# A helical minibinder against Lysophospholipase L1

A loop histidine marks this site on Lysophospholipase L1 from Bacteroidota, offering a ring that can both hydrogen-bond and pack against a partner. The partner here is a 64-residue minibinder that lays two helices across the surrounding surface.

Target sequence: MIKQLKGTALLIAMGFSAMAQTIDSTYDNGHYKDRQALFASLPQQKHAIVFLGNSITEAGKWNEILPGLPVQNRGISGDNSFGVLARLPQIVQAKPAKIFLLIGVNDLKREVPANVIINNCERMLSMIKAGSPRTKVYVQSILPVNDTILIEPFKKVTNANVALVNKAYEQLAKQYGYNFVNLHEPFADAKGQLKRAETPDGLHLKVSSYPAWVNYLRSKKYL

Starting binder: MDPALKYFVKNITSFIAHFNQKVEDLKNAGGEDEPFAASRAFNALTDVVDFALMSESGYEAHQK

In silico complex, binder last:
């Protein structure tokens, strides 16, 4: 009895320690610092429409697709939920009109547990609600992947885990009185994969796919 | 130089430098730290590949 309990406690402790050691929450690389320095150098913009996220957001030509709108590209390639959370105070302080948030695929790529990703998203929404309560927030679904063409380093991202996190993102958006944007509607095929025609690698969007994203947002009256 | 290639050159060196640092950390890691340092190095390399693929897609689109 006592030996079994000690053995069980050791296995639980080893499992917890191993999980803690493999969670990579780092975000603060040279590219992140450089883009943050750029953002800090720019004048504040009233009623900004902020696109916030990782490489998928950074790659968007938002100002060209949305001429005449006060759009701000706040995508940082390689960024994750920890990195967005860390830089969110400056964004909230500027009191933007809208935030389109897309984050979590790089967390999944590193096998960050879904509950950690979801908790970071809740912390983001809570911070926005408290610091800029008039900001309209659009929590966008993590895009599906096309797992038939993903290269090996990206295969840790699964559509099952994407769906698990997105279900929670939808619930959080509702809880905070925000909008959930289901990007699977324009970008998933009948099998739930990222449409082969919209992606060069199964994870990123082609540059030519971004107008469809904007058209979807307009069809929902979010822009 | 093509603006897409300027963007790639400027930023890829930051990702490579970050990866190189994680390899150095792994060389100096021991005992219980080794799996953590290895994971960080492998993730840093994946980030280099991710940025390169995004950059290539952007360059190809610009050449149209």
């Amino acid at each position: 009895m006592i030996k079994q309990l000690k053995g069980t406690a050791l296995l639980i402790a080893m499992g917890f320690s191993a999980m803690a050691q493999t969670i990579d929450s780092t975000y603060d690389n040279g590219h992140y610092k450089d883009r943050q320095a750029l953002f800090a150098s720019l004048p504040q913009q009233k009623h900004a429409i902020v696109f916030l996220g990782n490489s998928i957001t950074e790659a968007g030509k938002w100002n060209e697709i949305l001429p005449g709108l006060p759009v701000q590209n706040r995508g940082i390639s390689g960024d994750n939920s920890f990195g967005v959370l860390a830089r969110l105070p400056q964004i909230v302080q500027a009191k933007p009109a809208k935030i389109f948030l897309l984050i979590g695929v790089n967390d999944l790529k590193r096998e960050v547990p879904a509950n950690v990703i979801i908790n970071n998203c809740e912390r983001m929404l809570s911070m926005i609600k408290a610091g800029s309560p008039r900001t309209k927030v659009y929590v966008q679904s993590i895009l599906p992947v096309n797992d038939t063409i993903l290269i090996e380093p990206f295969k840790k991202v699964t559509n099952a885990n994407v769906a698990l996190v997105n279900k929670a993102y939808e619930q959080l958006a509702k809880q905070y009185g925000y909008n959930f944007v289901n990007l699977h509607e324009p970008f998933a095929d009948a099998k739930g994969q990222l449409k082969r025609a919209e992606t060069p690698d199964g994870l990123h969007l082609k540059v030519s796919s971004y107008p469809a994203w904007v058209n979807y947002l307009r069809s929902k009256k979010y822009l | 130089m093509d603006p897409a290639l300027k963007y790639f050159v400027k930023n890829i060196t930051s990702f490579i430098a970050h990866f190189n640092q994680k390899v150095e950390d792994l060389k100096n890691a021991g005992g219980e730290d080794e799996p953590f340092a290895a994971s960080r190095a492998f993730n840093a390399l994946t980030d280099v590949v991710d940025f390169a693929l995004m950059s290539e897609s952007g360059y190809e689109a610009h050449q149209k």

All structures and effects on binding are computed rather than measured, and reflect how a prediction model judges the interface. Each step is compared with the baseline, the best design up to that point.

## Helix 1 and the target's His31

Step 1 combines K10E, N11G and E32Y and is computed to be unfavorable. In the baseline, binder Lys10 forms a salt bridge with target Asp34, and binder Asn11 hydrogen-bonds to target His31, while loop position 32 has no steady contact. The variant cannot be placed reliably, but charge repulsion and a helix loosened by glycine are plausible causes.

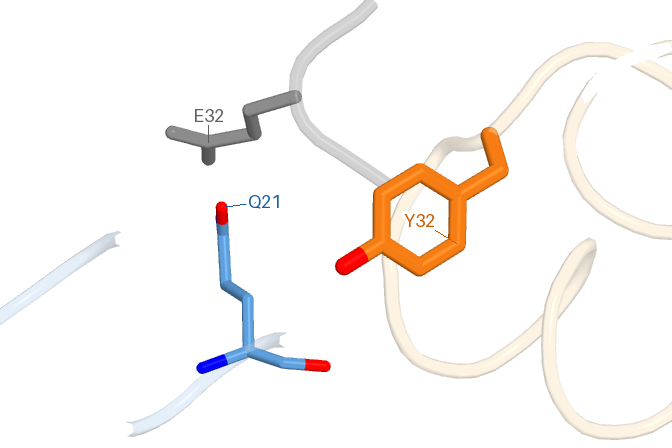
E32Y near target Gln21, overlaid on the baseline pose, with the old side chain gray, the new one orange and target residues blue. These views use one predicted model apiece and draw its polar contacts as dashes; the discussion ignores those that don't recur across predictions.

Step 2, F15I with S39T, is predicted to weaken binding. Binder Phe15 rests against target His31 and Ser77, while Ser39, on binder helix 2, only grazes target Thr22. Isoleucine may cover less surface than the ring, though the new contacts are uncertain.

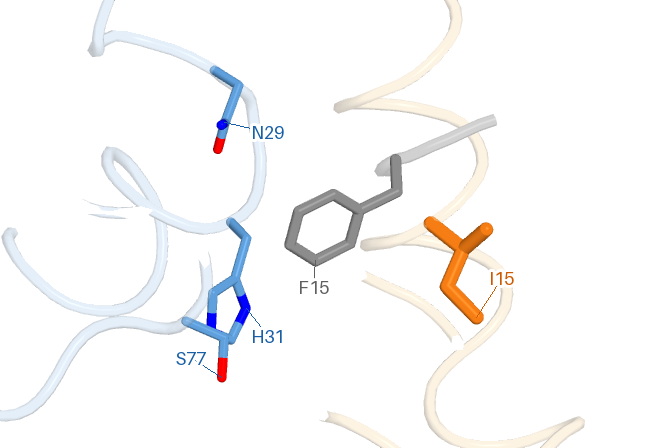
F15I overlaid on the baseline pose, with target Asn29, His31 and Ser77.

## Along helix 2

With M54W alone in step 3, computed binding goes down. The binder's flexible Met54 fits against target Ser55 and Ala59. The model finds no convincing arrangement with tryptophan, whose rigid rings may be too bulky here.

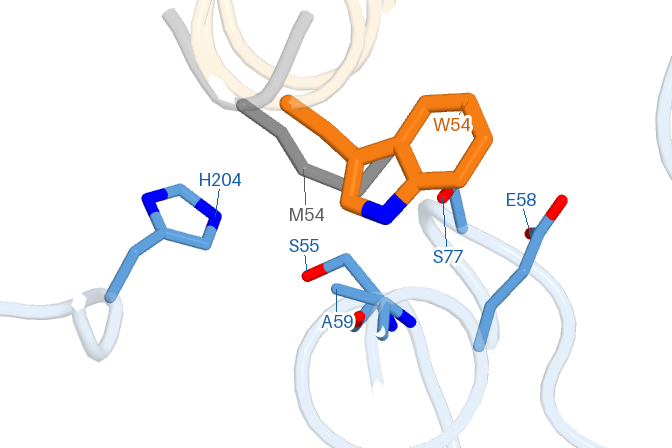
M54W among target Ser55, Glu58, Ala59, Ser77 and His204.

Step 4 makes E32L, F36I and S57Y, a set predicted to be deleterious. Binder Phe36 lies against target Gln21, and binder Ser57 skims target Pro200, Leu205 and Lys206. Losing one ring or crowding the target loop with another could matter, but the variant's placement is too uncertain to tell.

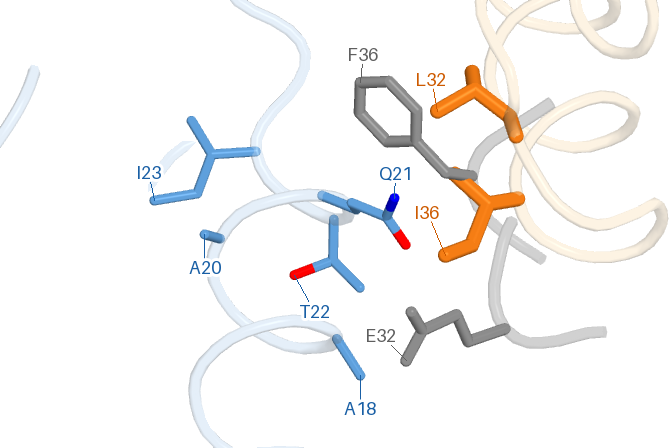
F36I and E32L with target Ala18, Ala20, Gln21, Thr22 and Ile23.

In step 5, R40K with L53D is computed to be unfavorable. Binder Arg40 lies along target Asp24, and binder Leu53 meets target Phe154. No dependable complex emerges. Lysine preserves the charge, so an aspartate facing an aromatic ring seems the likelier problem.

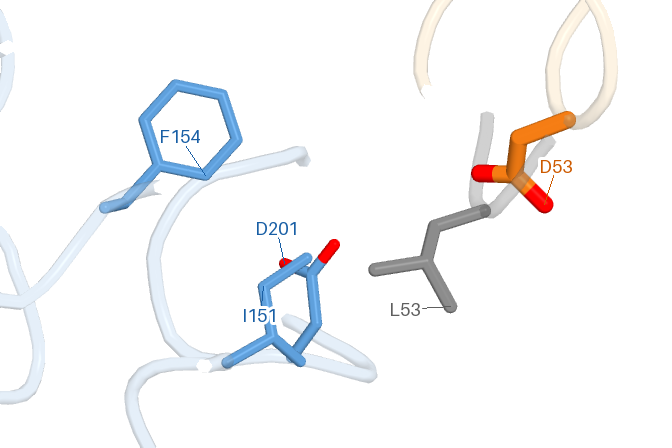
L53D beside target Ile151, Phe154 and Asp201.

## The target surface from Asp24 to Asp34

Step 6 pairs K10E with F15H, and computed binding falls. The variant has no reliable placement. It again gives up the lysine that pairs with target Asp34, and it offers target His31 and Ser77 a smaller, more polar ring. Either edit could be responsible.

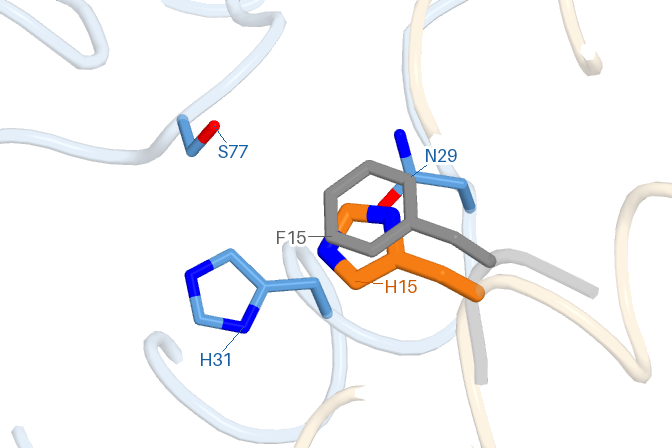
F15H with target Asn29, His31 and Ser77.

Step 7, with N11H, R40F and N43D, is predicted to weaken binding. Binder Asn11 hydrogen-bonds to target His31, and binder Asn43 to target Asp24. The new contacts are unresolved, but adding an acid beside that aspartate while removing the binder's Arg40 could create repulsion.

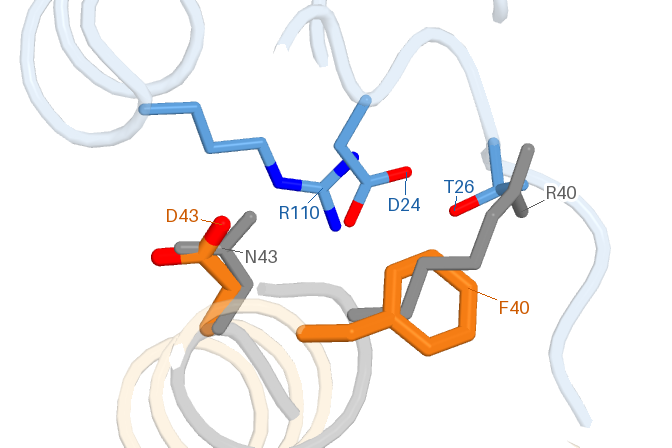
N43D and R40F overlaid on the baseline pose, with target Asp24, Thr26 and Arg110.

## The middle and ends of helix 2

Step 8 brings together S39K, T46D and G58I and is predicted to be deleterious. Binder Thr46 nestles against target Lys109, Pro153 and Phe154, and binder Gly58 just reaches target Val207. Partly burying a charge at 46 or adding bulk at 58 may be costly, though no trustworthy structure confirms either.

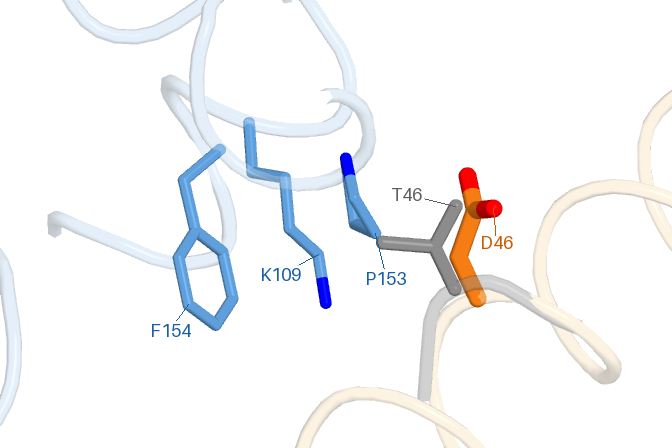
T46D with target Lys109, Pro153 and Phe154.

Step 9 pairs S39K with S57N, and computed binding goes up. Both serines make only glancing contact. Binder Lys39 now hydrogen-bonds to the backbone of target Thr22, while binder Asn57 meets target Pro200 and hydrogen-bonds to the backbone of target Leu205. The longer polar side chains may secure both ends of the helix, though their shares cannot be separated. Both edits enter the baseline.

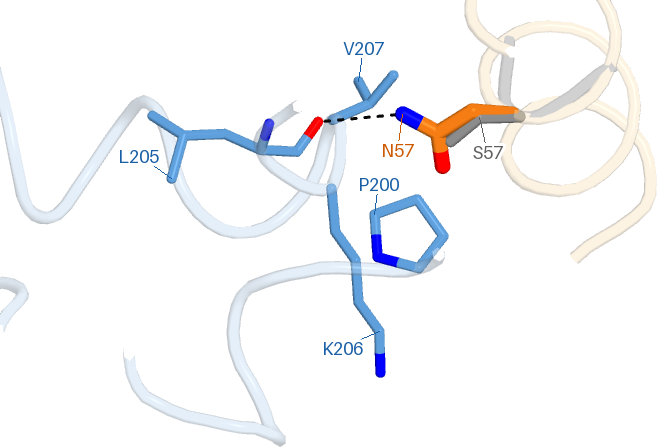
S57N with target Pro200, Leu205, Lys206 and Val207.

In step 10, K39L with N57S is computed to be strongly unfavorable. The model no longer settles on a placement. Leucine's side chain cannot hydrogen-bond and serine is probably too short, which fits the idea that the bonds to the target backbone matter.

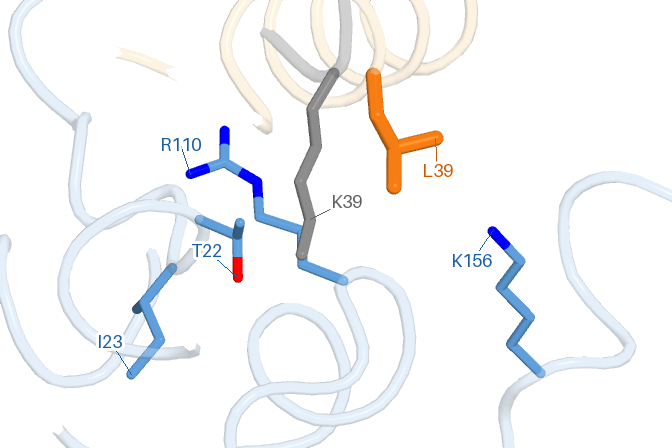
K39L overlaid on the baseline pose, with target Thr22, Ile23, Arg110 and Lys156.

Step 11, D50I with G58L, is predicted to weaken binding greatly. Binder Asp50 forms a salt bridge with target Lys109, touches target Phe154 and hydrogen-bonds to the target's loop histidine, His204. Isoleucine cannot supply those polar interactions, and leucine may crowd target Val207. The variant's geometry is uncertain, so both remain suspects.

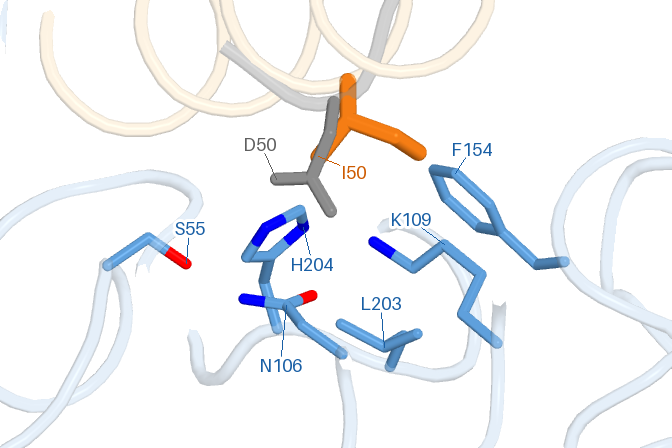
D50I overlaid on the baseline pose, with target residues including Lys109, Phe154 and His204.

With P35E in step 12, computed binding drops sharply. Binder Pro35 has no steady target contact and the variant cannot be placed with confidence, so contacts do not explain the result. The proline may help shape the start of helix 2.

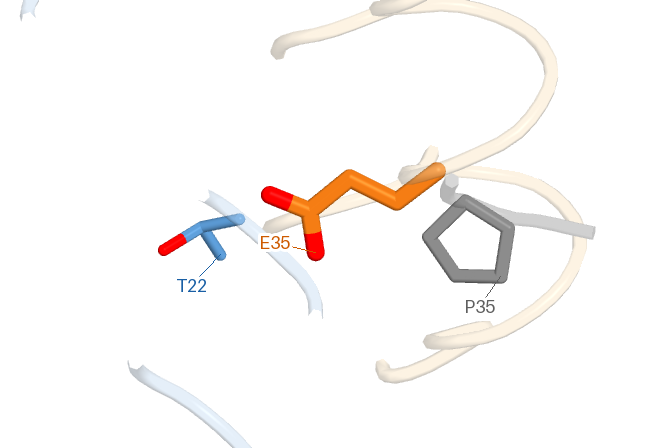
P35E with target Thr22.

## Helix 1 over target Gly30 and His31

Step 13, S14L alone, is predicted to strengthen binding greatly. Serine and leucine both lie against target Gly30 and His31, so the partners stay the same. Leucine probably covers the backbone exposed at the glycine more fully, and it also favors a helix more than serine does. The edit is carried forward.

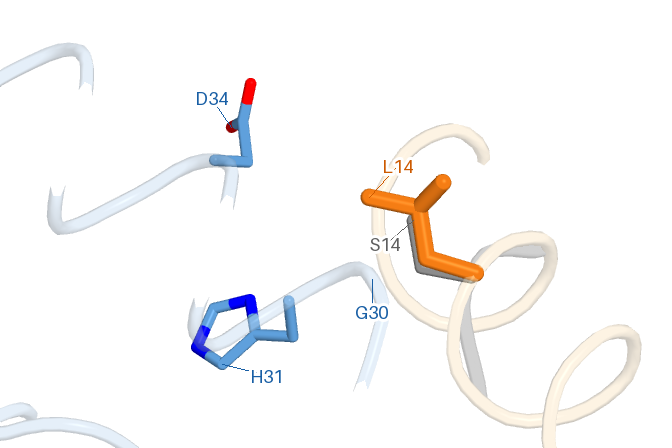
S14L with target Gly30, His31 and Asp34.

Step 14 combines N11Q, H18D and H62S and is computed to be favorable. Binder Gln11 keeps the hydrogen bond and packing with target His31 and adds a hydrogen bond to target Asp34. Binder position 18 still touches target Asn29, and position 62 still lacks a steady contact. Glutamine's extra reach is a plausible cause, but it is not tested alone. All three edits join the baseline.

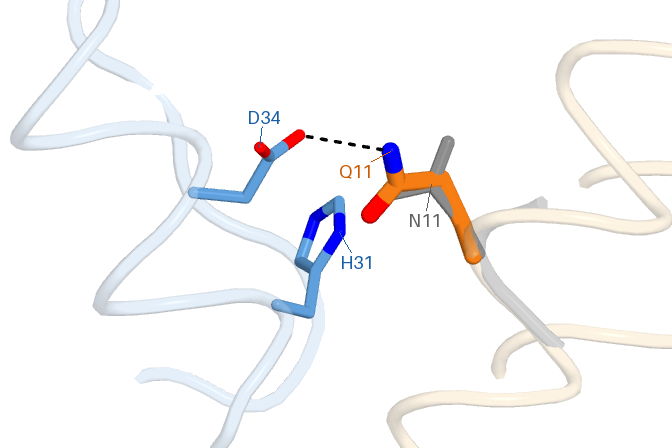
N11Q with target His31 and Asp34.

## The rings around target Ser77

In step 15, F51M is predicted to be strongly deleterious. Binder Phe51 sits against target Ser77, which methionine hardly reaches. Binder Met54 also loses its baseline contact with target His204, while binder Leu53 picks up target Asp201. The ring may therefore help seat this whole stretch of helix 2.

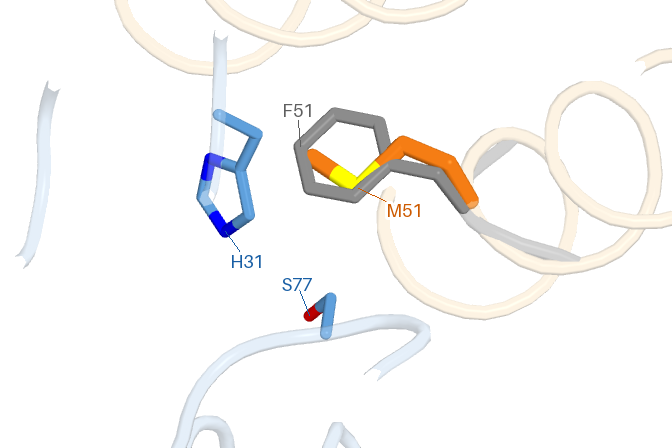
F51M with target His31 and Ser77.

Step 16 makes F15Q, R40A and N43L, and computed binding falls steeply. Binder Gln15 keeps target His31 but loses Ser77, binder Ala40 loses target Asp24, and binder Leu43 touches target Asp24 and Arg110 without asparagine's hydrogen bond. Farther off, target Lys109 trades its salt bridge from binder Asp50 to Asp47, and binder Tyr7 loses its hydrogen bond to target Glu58. Together the edits appear to disturb both helices' contacts.

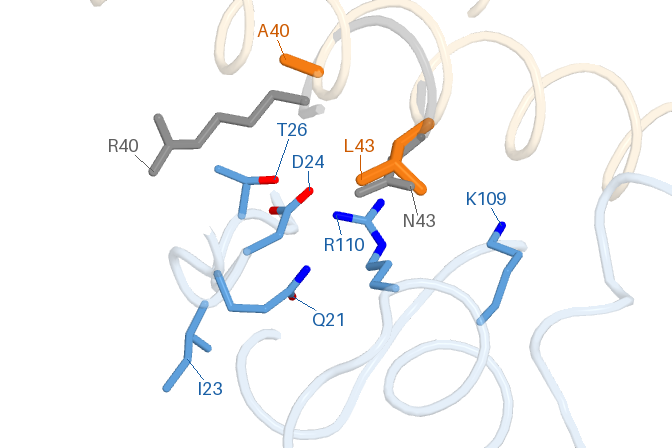
N43L and R40A with target residues including Asp24, Lys109 and Arg110.

## Around target Glu58, Asp34 and Arg110

Step 17, Y7W, is predicted to be neutral. Binder Tyr7 hydrogen-bonds to target Glu58, whereas tryptophan only brushes target His31 and Glu58. That bond may contribute little, or the larger ring may compensate. The baseline keeps tyrosine.

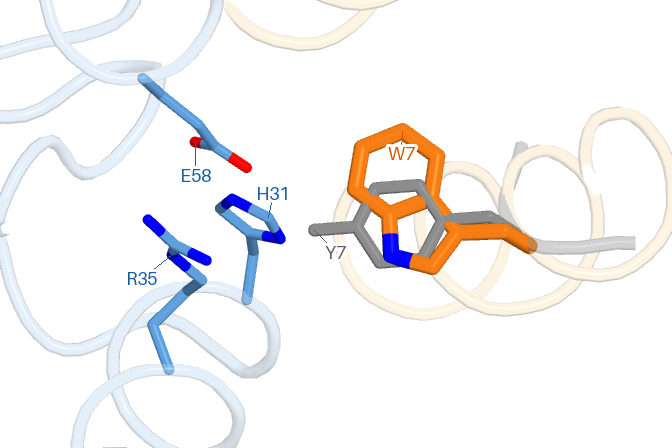
Y7W with target His31, Arg35 and Glu58.

In step 18, L14Q with D47A is computed to be unfavorable. Binder Leu14 now reaches target Asp34 as well as Gly30 and His31, and glutamine loses that extra contact. Alanine removes binder Asp47's salt bridge to target Arg110, and binder Thr46 slips away from target Lys109. Lost packing and lost charge pairing may both contribute.

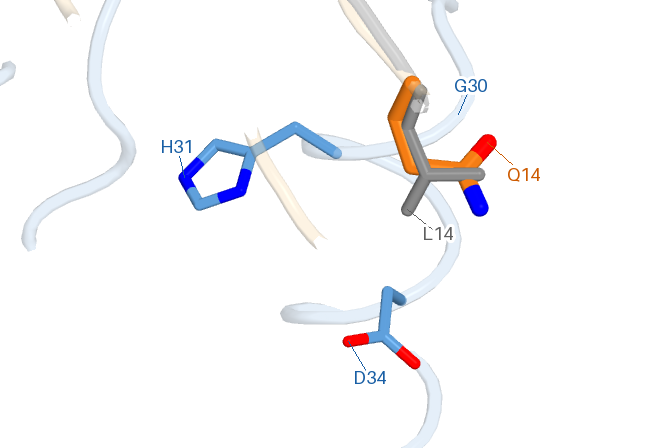
L14Q with target Gly30, His31 and Asp34.

## The whole interface

The best design is the one from step 14, carrying N11Q, S14L, H18D, S39K, S57N and H62S. Its predicted binding is far better than that of the start, and its interface is modelled with confidence.

Final binder: MDPALKYFVKQITLFIADFNQKVEDLKNAGGEDEPFAAKRAFNALTDVVDFALMSENGYEASQK

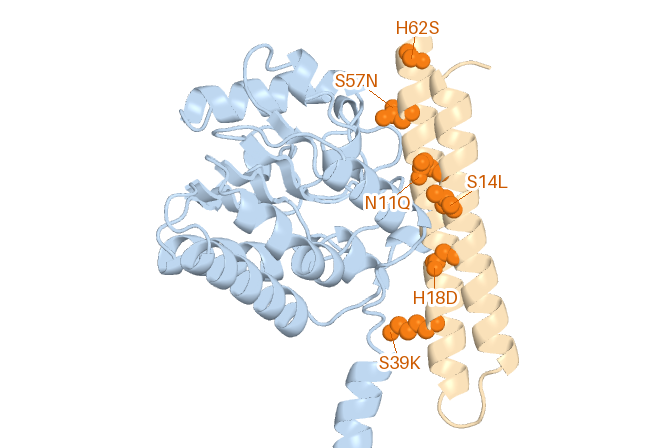
The final complex, with the target pale blue, the binder pale orange and side chains that differ from the start as orange spheres.

On binder helix 1, the predictions favor leucine at 14, covering target Gly30 and His31. Combined edits give less direct support for phenylalanine at 15, a positive charge at 10 facing target Asp34, and glutamine at 11 spanning target His31 and Asp34. Position 7 accepts either tyrosine or tryptophan.

On binder helix 2, single edits support keeping proline at 35, phenylalanine at 51 against target Ser77, and a flexible methionine at 54. Grouped edits favor binder Lys39 and Asn57 for reaching the target backbone, binder Arg40 and Asn43 beside target Asp24, and aspartates at 47 and 50 facing target Arg110 and Lys109. Uncharged side chains at 46 and 53 appear to suit target Phe154.

The predictions disfavor variants that place acids against target Asp24, Asp34 or Phe154, remove the rings around target Ser77, or put bulky side chains at binder positions 54 and 58.